Variants of a minibinder against a resolvase-like protein from Streptomycetaceae

The target was a resolvase-like protein from Streptomycetaceae.

Target sequence: MEYTLNHSSADRTAMYLRCYPYDTSQMATHQKKLLRQARRLGLAEPVLYLDNGVRSFGPRPALEQFLQRSADGVYKVLLVTGLFVFSIHDNEARALAEGIRSFGCEIVELPSPTRFPATGVNGADLH

Starting binder sequence: MKIEKLRKEILKLMKEGEGFSIFLIAKYKLYRQFKSIEKEEDEEKIKKVLKKFKKIIKISKNVDVEKMSSKEILKLFEKLEKVVKED

A model of the two together, with the target as the first chain:
């Protein structure tokens, strides 16, 4: 019954959430959305990295733990609600995202309303 | 300088530093450079990576990212990228 995380688990998926101020309801809502997105895309159940009540310009222990494991090649995919979780400064958020991608980890954001497919009968979302 | 001492110093510096995303990018890019050469046990290569870590930490102590404009942050990012990419 031993669960091992090694390089052969390169299909591992993570999700990162952050908010400020502290808000368990918001984080639970966002976590549910990310779990649903992972299921829709056929991804493995994401490992949670959570910085609840943490500003984007201070220490972010969960983000750093993810970054270390991603630099070690553990994760293929990171789900986020949006790049704003990384920084309130857009250029800094994009730079962090590119850094994560350089480790071989793809970033999946929640779709925006303008990016949803049109409604249709052939399996498209019915919004 | 012994390789083990250099390794310990790099790992200590990984625990230090600024939490802003721009420095995290630089820090973890350097961590990956260290990991890519760690098994070679080449003292000079590890010293070069350690020197880059020290440069990043020094820069982080001399700026206040909260007070920087978007233009200043982009310029800081370019500066950090130059450090990361030094030969």

All structures and effects on binding described here were computed, not measured.

The first step put arginine in place of Tyr31, a residue on the binder's second helix that lay against target Gln68 and Ala71 and hydrogen-bonded to Asp72. Predicted affinity was about the same, so the starting design remained the baseline, the best design so far. Arginine kept the Gln68 contact and formed a salt bridge with Asp72, while binder Arg32 took over the Ala71 contact. One polar partner for the carboxylate apparently served as well as another.

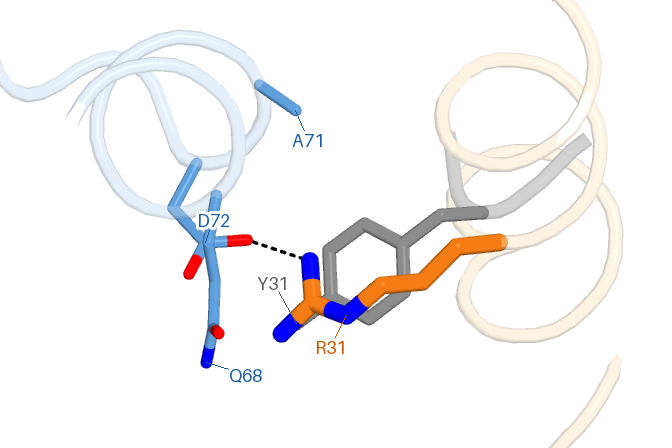
Arginine (orange) in place of binder Tyr31 (gray), with target Gln68, Ala71 and Asp72 in blue. In every panel, a dashed line is a polar contact in that particular model; the description keeps to bonds found in a majority of the models.

Next came phenylalanine in place of Leu24, which rested on target Leu63, Glu64 and Leu67 from the same binder helix. The variant was a poorer predicted binder and was set aside. It could not be placed reliably on the target, so its contacts were unknown. The rigid ring may have been too bulky for a spot that suited leucine.

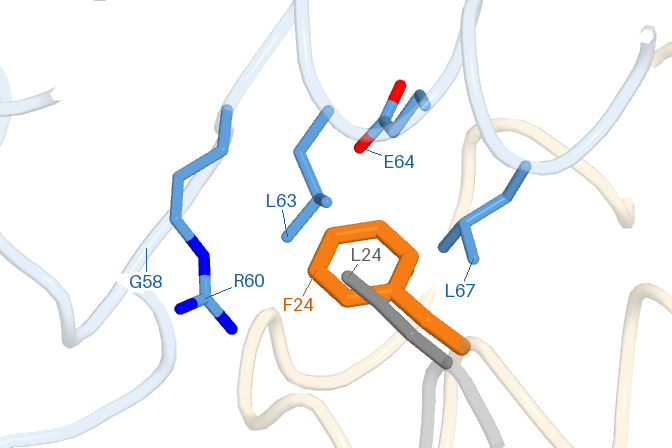
Phenylalanine in place of binder Leu24, with target Gly58, Arg60, Leu63, Glu64 and Leu67.

Binder Tyr28, one turn along, touched target Leu67, Gln68 and Phe103 and hydrogen-bonded to the backbone of Glu64. With phenylalanine in its place, predicted affinity was essentially unchanged, and the baseline stood. The ring held the same packing partners without the hydrogen bond, suggesting that the hydroxyl contributed little.

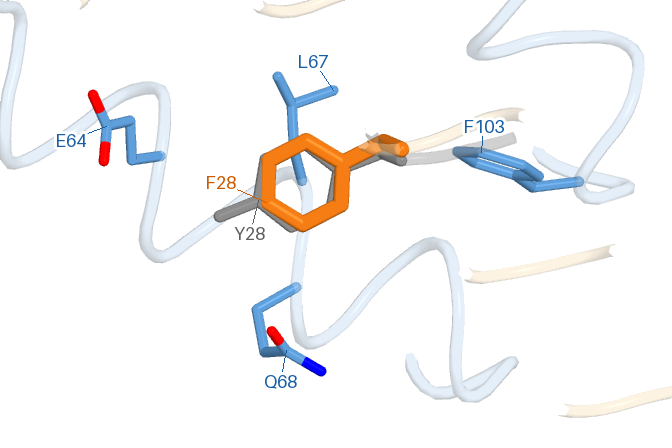
Phenylalanine in place of binder Tyr28, with target Glu64, Leu67, Gln68 and Phe103.

The fourth step placed tyrosine at the position of Arg32, which reached from the binder's second helix to target Phe103 and hydrogen-bonded to the backbone of Ser102. The result was a comparable predicted binder and was not carried forward. Tyrosine lost the hydrogen bond but still met Phe103, and that aromatic contact may have sufficed in this setting.

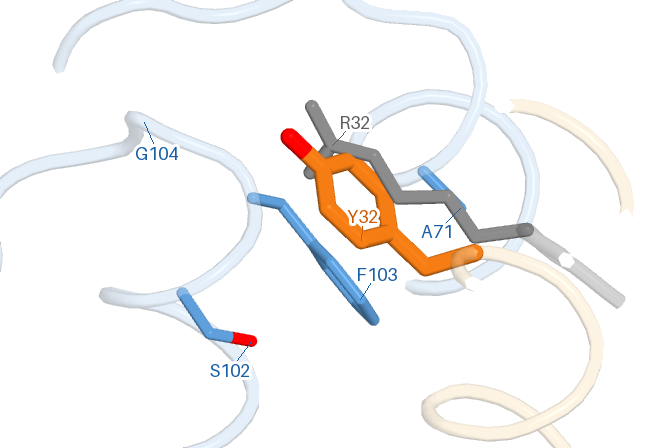
Tyrosine in place of binder Arg32, with target Ala71, Ser102, Phe103 and Gly104.

Phenylalanine was then tried in place of binder Ile25, a second-helix residue seated on target Ala95 and Leu96. Predicted affinity was lower, and isoleucine stayed. No dependable model of the complex emerged. The two helices probably approached too closely here to admit an aromatic ring.

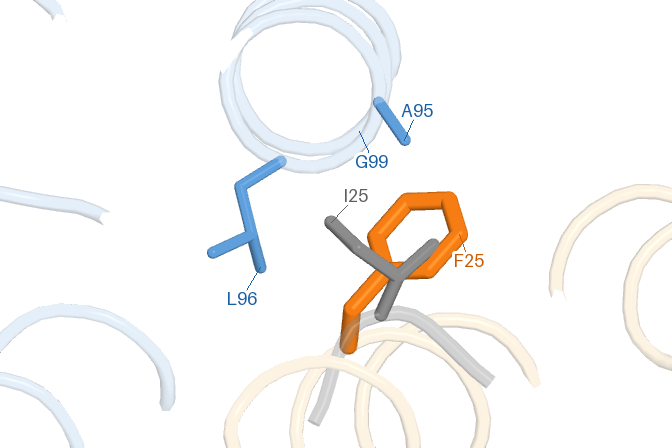
Phenylalanine in place of binder Ile25, with target Ala95, Leu96 and Gly99.

The sixth step put leucine in place of binder Arg32, the partner of target Ser102 and Phe103. This gave a poorer predicted binder, which was dropped. Its position on the target was uncertain, but leucine is shorter than arginine or tyrosine and lacks their flat groups, so it may have engaged Phe103 less well.

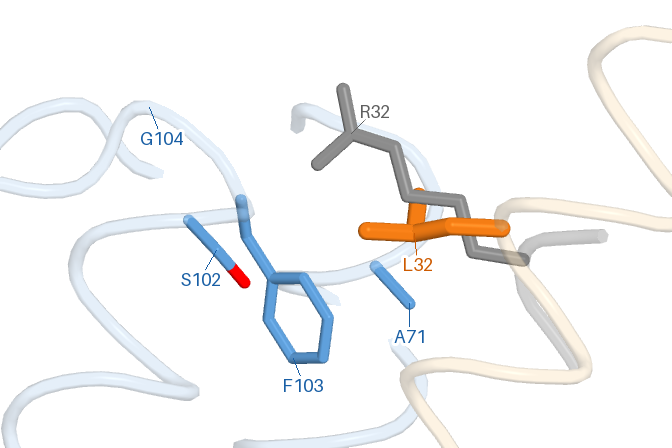
Leucine in place of binder Arg32, with target Ala71, Ser102, Phe103 and Gly104.

At the start of the binder's second helix, Ser21 hydrogen-bonded to target Arg60 and the backbone of Phe86, and touched Glu92 and Leu96. Asparagine in its place left predicted affinity about level and was not adopted. It made the same hydrogen bonds, although the Leu96 contact disappeared, as did that between binder Ile73 and target His89. Either small polar side chain seemed able to satisfy this site.

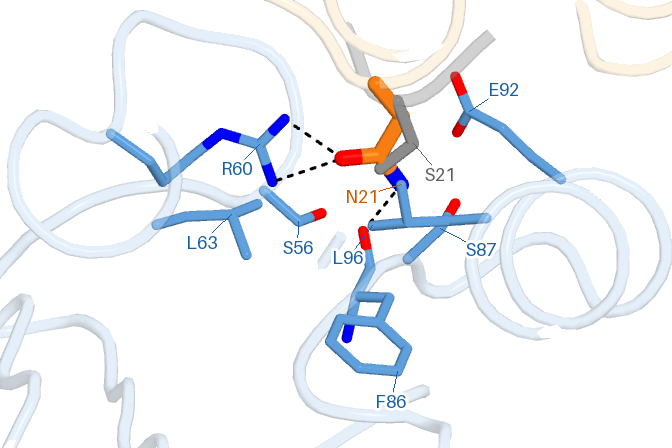
Asparagine in place of binder Ser21, with target Ser56, Arg60, Leu63, Phe86, Ser87, Glu92 and Leu96.

The following edit was tyrosine in place of the adjacent binder residue, Ile22, which leaned on target Glu92 and hydrogen-bonded to it through its own backbone. The variant was neither a better nor a poorer predicted binder, and the baseline was retained. Tyrosine only grazed Glu92, and the backbone bond was gone. The contacts did not explain why this loss cost so little.

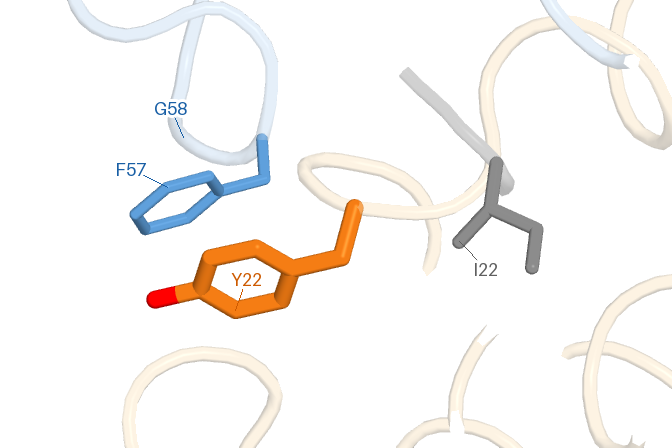
Tyrosine in place of binder Ile22, with the old binder laid onto the new pose and target Phe57 and Gly58 drawn.

The ninth step introduced leucine in place of Val65, a binder loop residue in marginal contact with target His89 and Glu92. Predicted affinity hardly moved, so valine was kept. Leucine merely brushed Glu92, and the position was probably too peripheral for an extra carbon to matter.

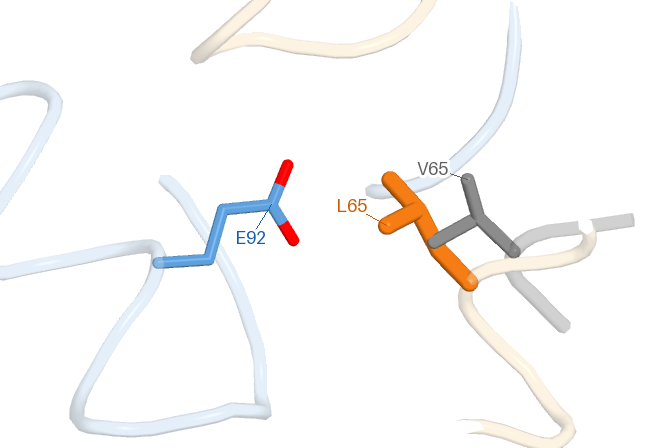
Leucine in place of binder Val65, with target Glu92.

Lys29, on the binder's second helix, only skimmed target Gly99, Ser102 and Phe103. Phenylalanine in its place yielded a similar predicted binder and did not replace the baseline. The ring settled against Gly99 and Ser102, while binder Ile25 lost touch with target Ala95. Covering these small residues may have buried too little nonpolar surface to help.

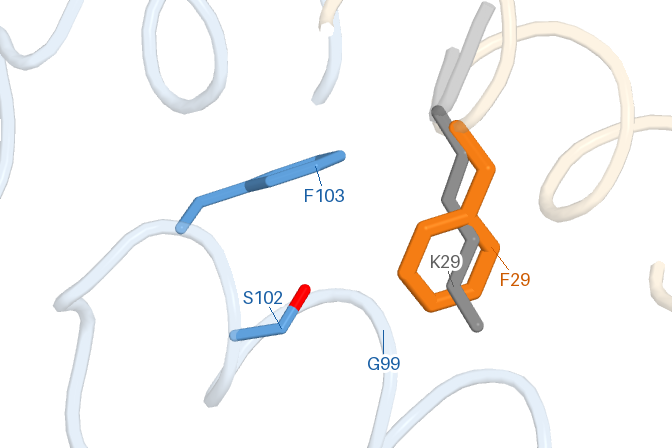
Phenylalanine in place of binder Lys29, with target Gly99, Ser102 and Phe103.

The eleventh step put glutamate in place of binder Leu24, beside target Leu63, Glu64 and Leu67. Predicted affinity was far lower, and the edit was discarded. No trustworthy bound arrangement was obtained. A carboxylate would probably have shed water to sit against the leucines while also being repelled by Glu64, which could explain why it fared worse than the bulky but nonpolar phenylalanine.

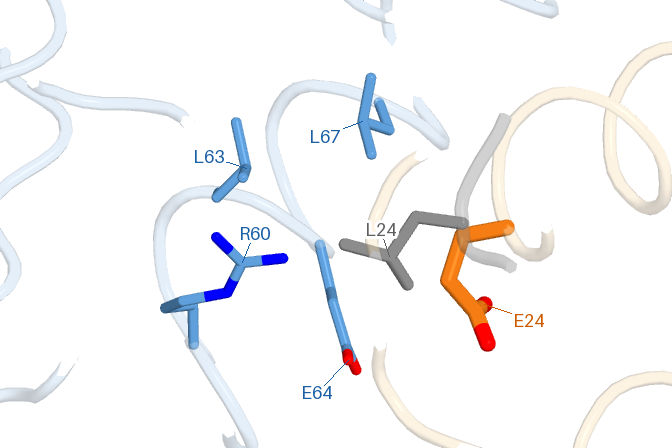
Glutamate in place of binder Leu24, with target Arg60, Leu63, Glu64 and Leu67.

Valine was next tested in place of binder Tyr28, which spanned target Glu64, Leu67, Gln68 and Phe103. It made a poorer predicted binder and was not retained. The modelled complex was too uncertain to interpret. Since phenylalanine had been tolerated, the likely cause was loss of the ring's reach and broad surface.

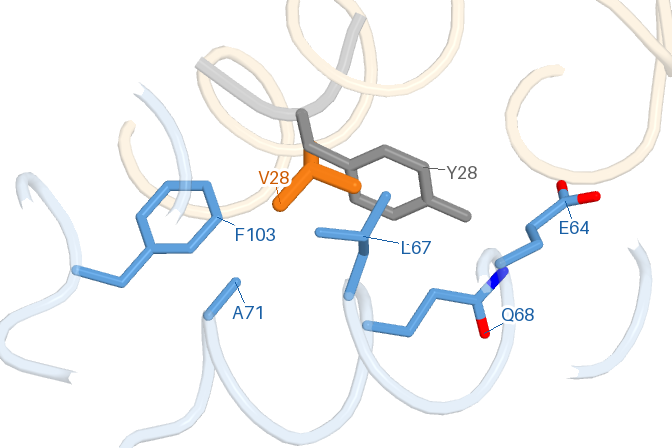
Valine in place of binder Tyr28, with target Glu64, Leu67, Gln68, Ala71 and Phe103.

The thirteenth step set leucine in place of binder Ile25, opposite target Ala95 and Leu96. There was no appreciable change in predicted affinity, and the baseline held. Leucine touched Leu96 and Gly99 of the target, while binder Tyr28 and Tyr31 lost their respective contacts with target Phe103 and Ala71. The site seemed to accept an aliphatic side chain of equal size more readily than the larger phenylalanine.

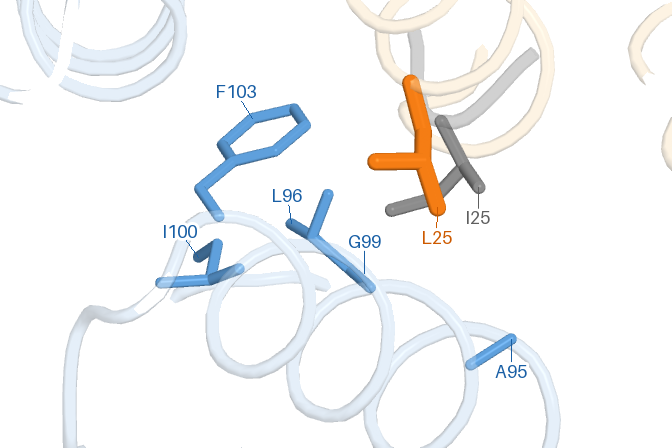
Leucine in place of binder Ile25, with target Ala95, Leu96, Gly99, Ile100 and Phe103.

Another edit put threonine in place of binder Tyr28, whose ring lay across target Leu67, Gln68 and Phe103. Predicted affinity was lower, so tyrosine remained. The variant had no well-defined placement on the target. Threonine, like valine, is short and branched near the backbone, and its hydroxyl apparently could not make up for the missing ring.

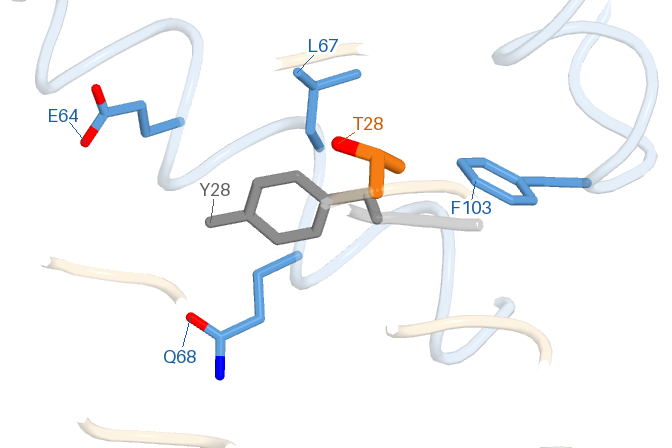
Threonine in place of binder Tyr28, with target Glu64, Leu67, Gln68 and Phe103.

The fifteenth step brought aspartate in place of Leu74, on the binder's fourth helix, where leucine scarcely reached target Asn91. The variant was a far better predicted binder and became the baseline. Aspartate hydrogen-bonded to Asn91, and binder Ile25 exchanged its contact with target Ala95 for one with Phe103. The gain plausibly came from giving the asparagine's amide a hydrogen-bond acceptor where a hydrophobic side chain had found little to cover.

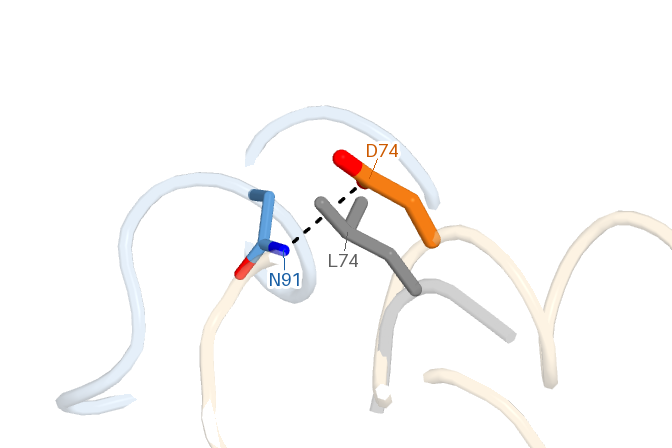
Aspartate in place of binder Leu74, with target Asn91.

On the binder now carrying Asp74, tyrosine was again put in place of Arg32, which still touched target Phe103 and bonded to the backbone of Ser102. This time predicted affinity was far lower, and arginine was kept. Tyrosine retained only the Phe103 contact, as before. Elsewhere, binder Ser21 lost a backbone hydrogen bond to target Glu92, and binder Ile25 shifted from target Gly99 and Phe103 back to Ala95. The edit may have disturbed how the helix sat in this baseline, although the contacts did not fully account for the size of the loss.

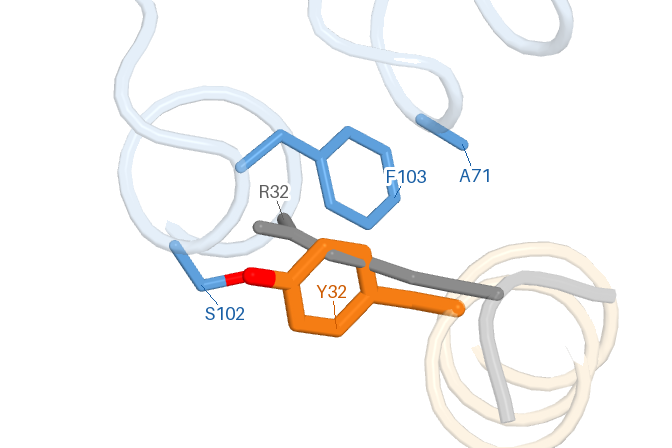
Tyrosine in place of binder Arg32, with target Ala71, Ser102 and Phe103.

The seventeenth step put serine in place of binder Ile22, which met target Glu92 through both its side chain and a backbone hydrogen bond. Predicted affinity was far higher, and the edit joined Asp74 in the baseline. Serine kept the backbone bond and added one from its hydroxyl to Glu92. Binder Glu66 gained a salt bridge with target Arg55, and binder Arg32 reached target Ala71. A small hydrogen-bond donor probably suited the carboxylate better than isoleucine did, whereas tyrosine's hydroxyl may have projected too far. Binder Ser21 and Ile25 changed contacts just as in the preceding step, so those shifts alone were unlikely to have decided either outcome.

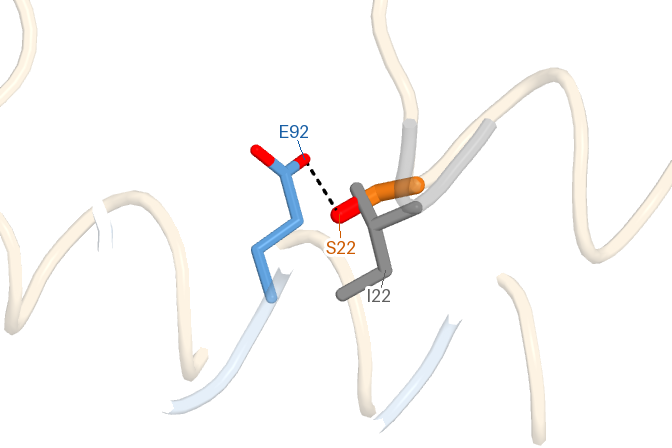
Serine in place of binder Ile22, with target Glu92.

The best design overall carried serine in place of Ile22 and aspartate in place of Leu74. It was a far better predicted binder than the starting design, and its interface was modelled with confidence.

Final binder sequence: MKIEKLRKEILKLMKEGEGFSSFLIAKYKLYRQFKSIEKEEDEEKIKKVLKKFKKIIKISKNVDVEKMSSKEIDKLFEKLEKVVKED

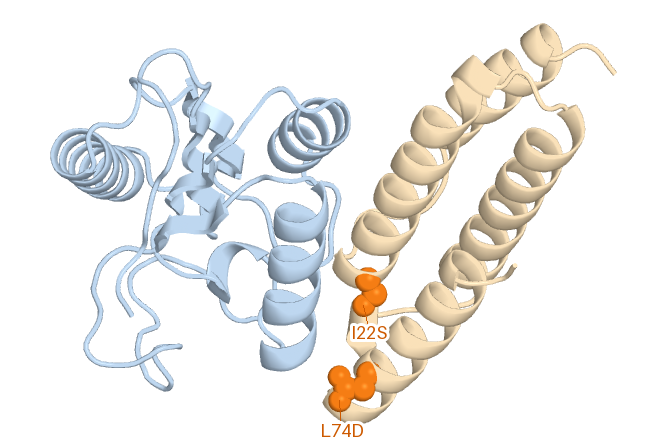
The whole final complex, with the target in pale blue, the binder in pale orange and the changed binder side chains, Ser22 and Asp74, as orange spheres.

Taken together, the predictions favored a binder whose second helix laid closely fitted nonpolar side chains on the target's helices. These were leucine at binder position 24 against target Glu64 and Leu67, isoleucine or leucine at 25 against target Leu96, and an aromatic ring at 28 across target Leu67, Gln68 and Phe103. Around that core they favored matched polar groups, above all serine at binder position 22 for target Glu92 and aspartate at 74 for target Asn91. Serine or asparagine at 21 served target Arg60 and the Phe86 backbone, tyrosine or arginine at 31 served target Asp72, and arginine was the most dependable choice at 32, beside target Phe103. Binder Phe20, Lys27, Glu66, Ile73 and Phe77 also contacted the target but were never varied.

The predictions disfavored phenylalanine at binder positions 24 and 25, short branched residues at 28, leucine at 32 and, especially, a negative charge at 24. They also strongly disfavored tyrosine at 32 once the binder carried Asp74, so an edit tolerated in one design could not be assumed safe in the next.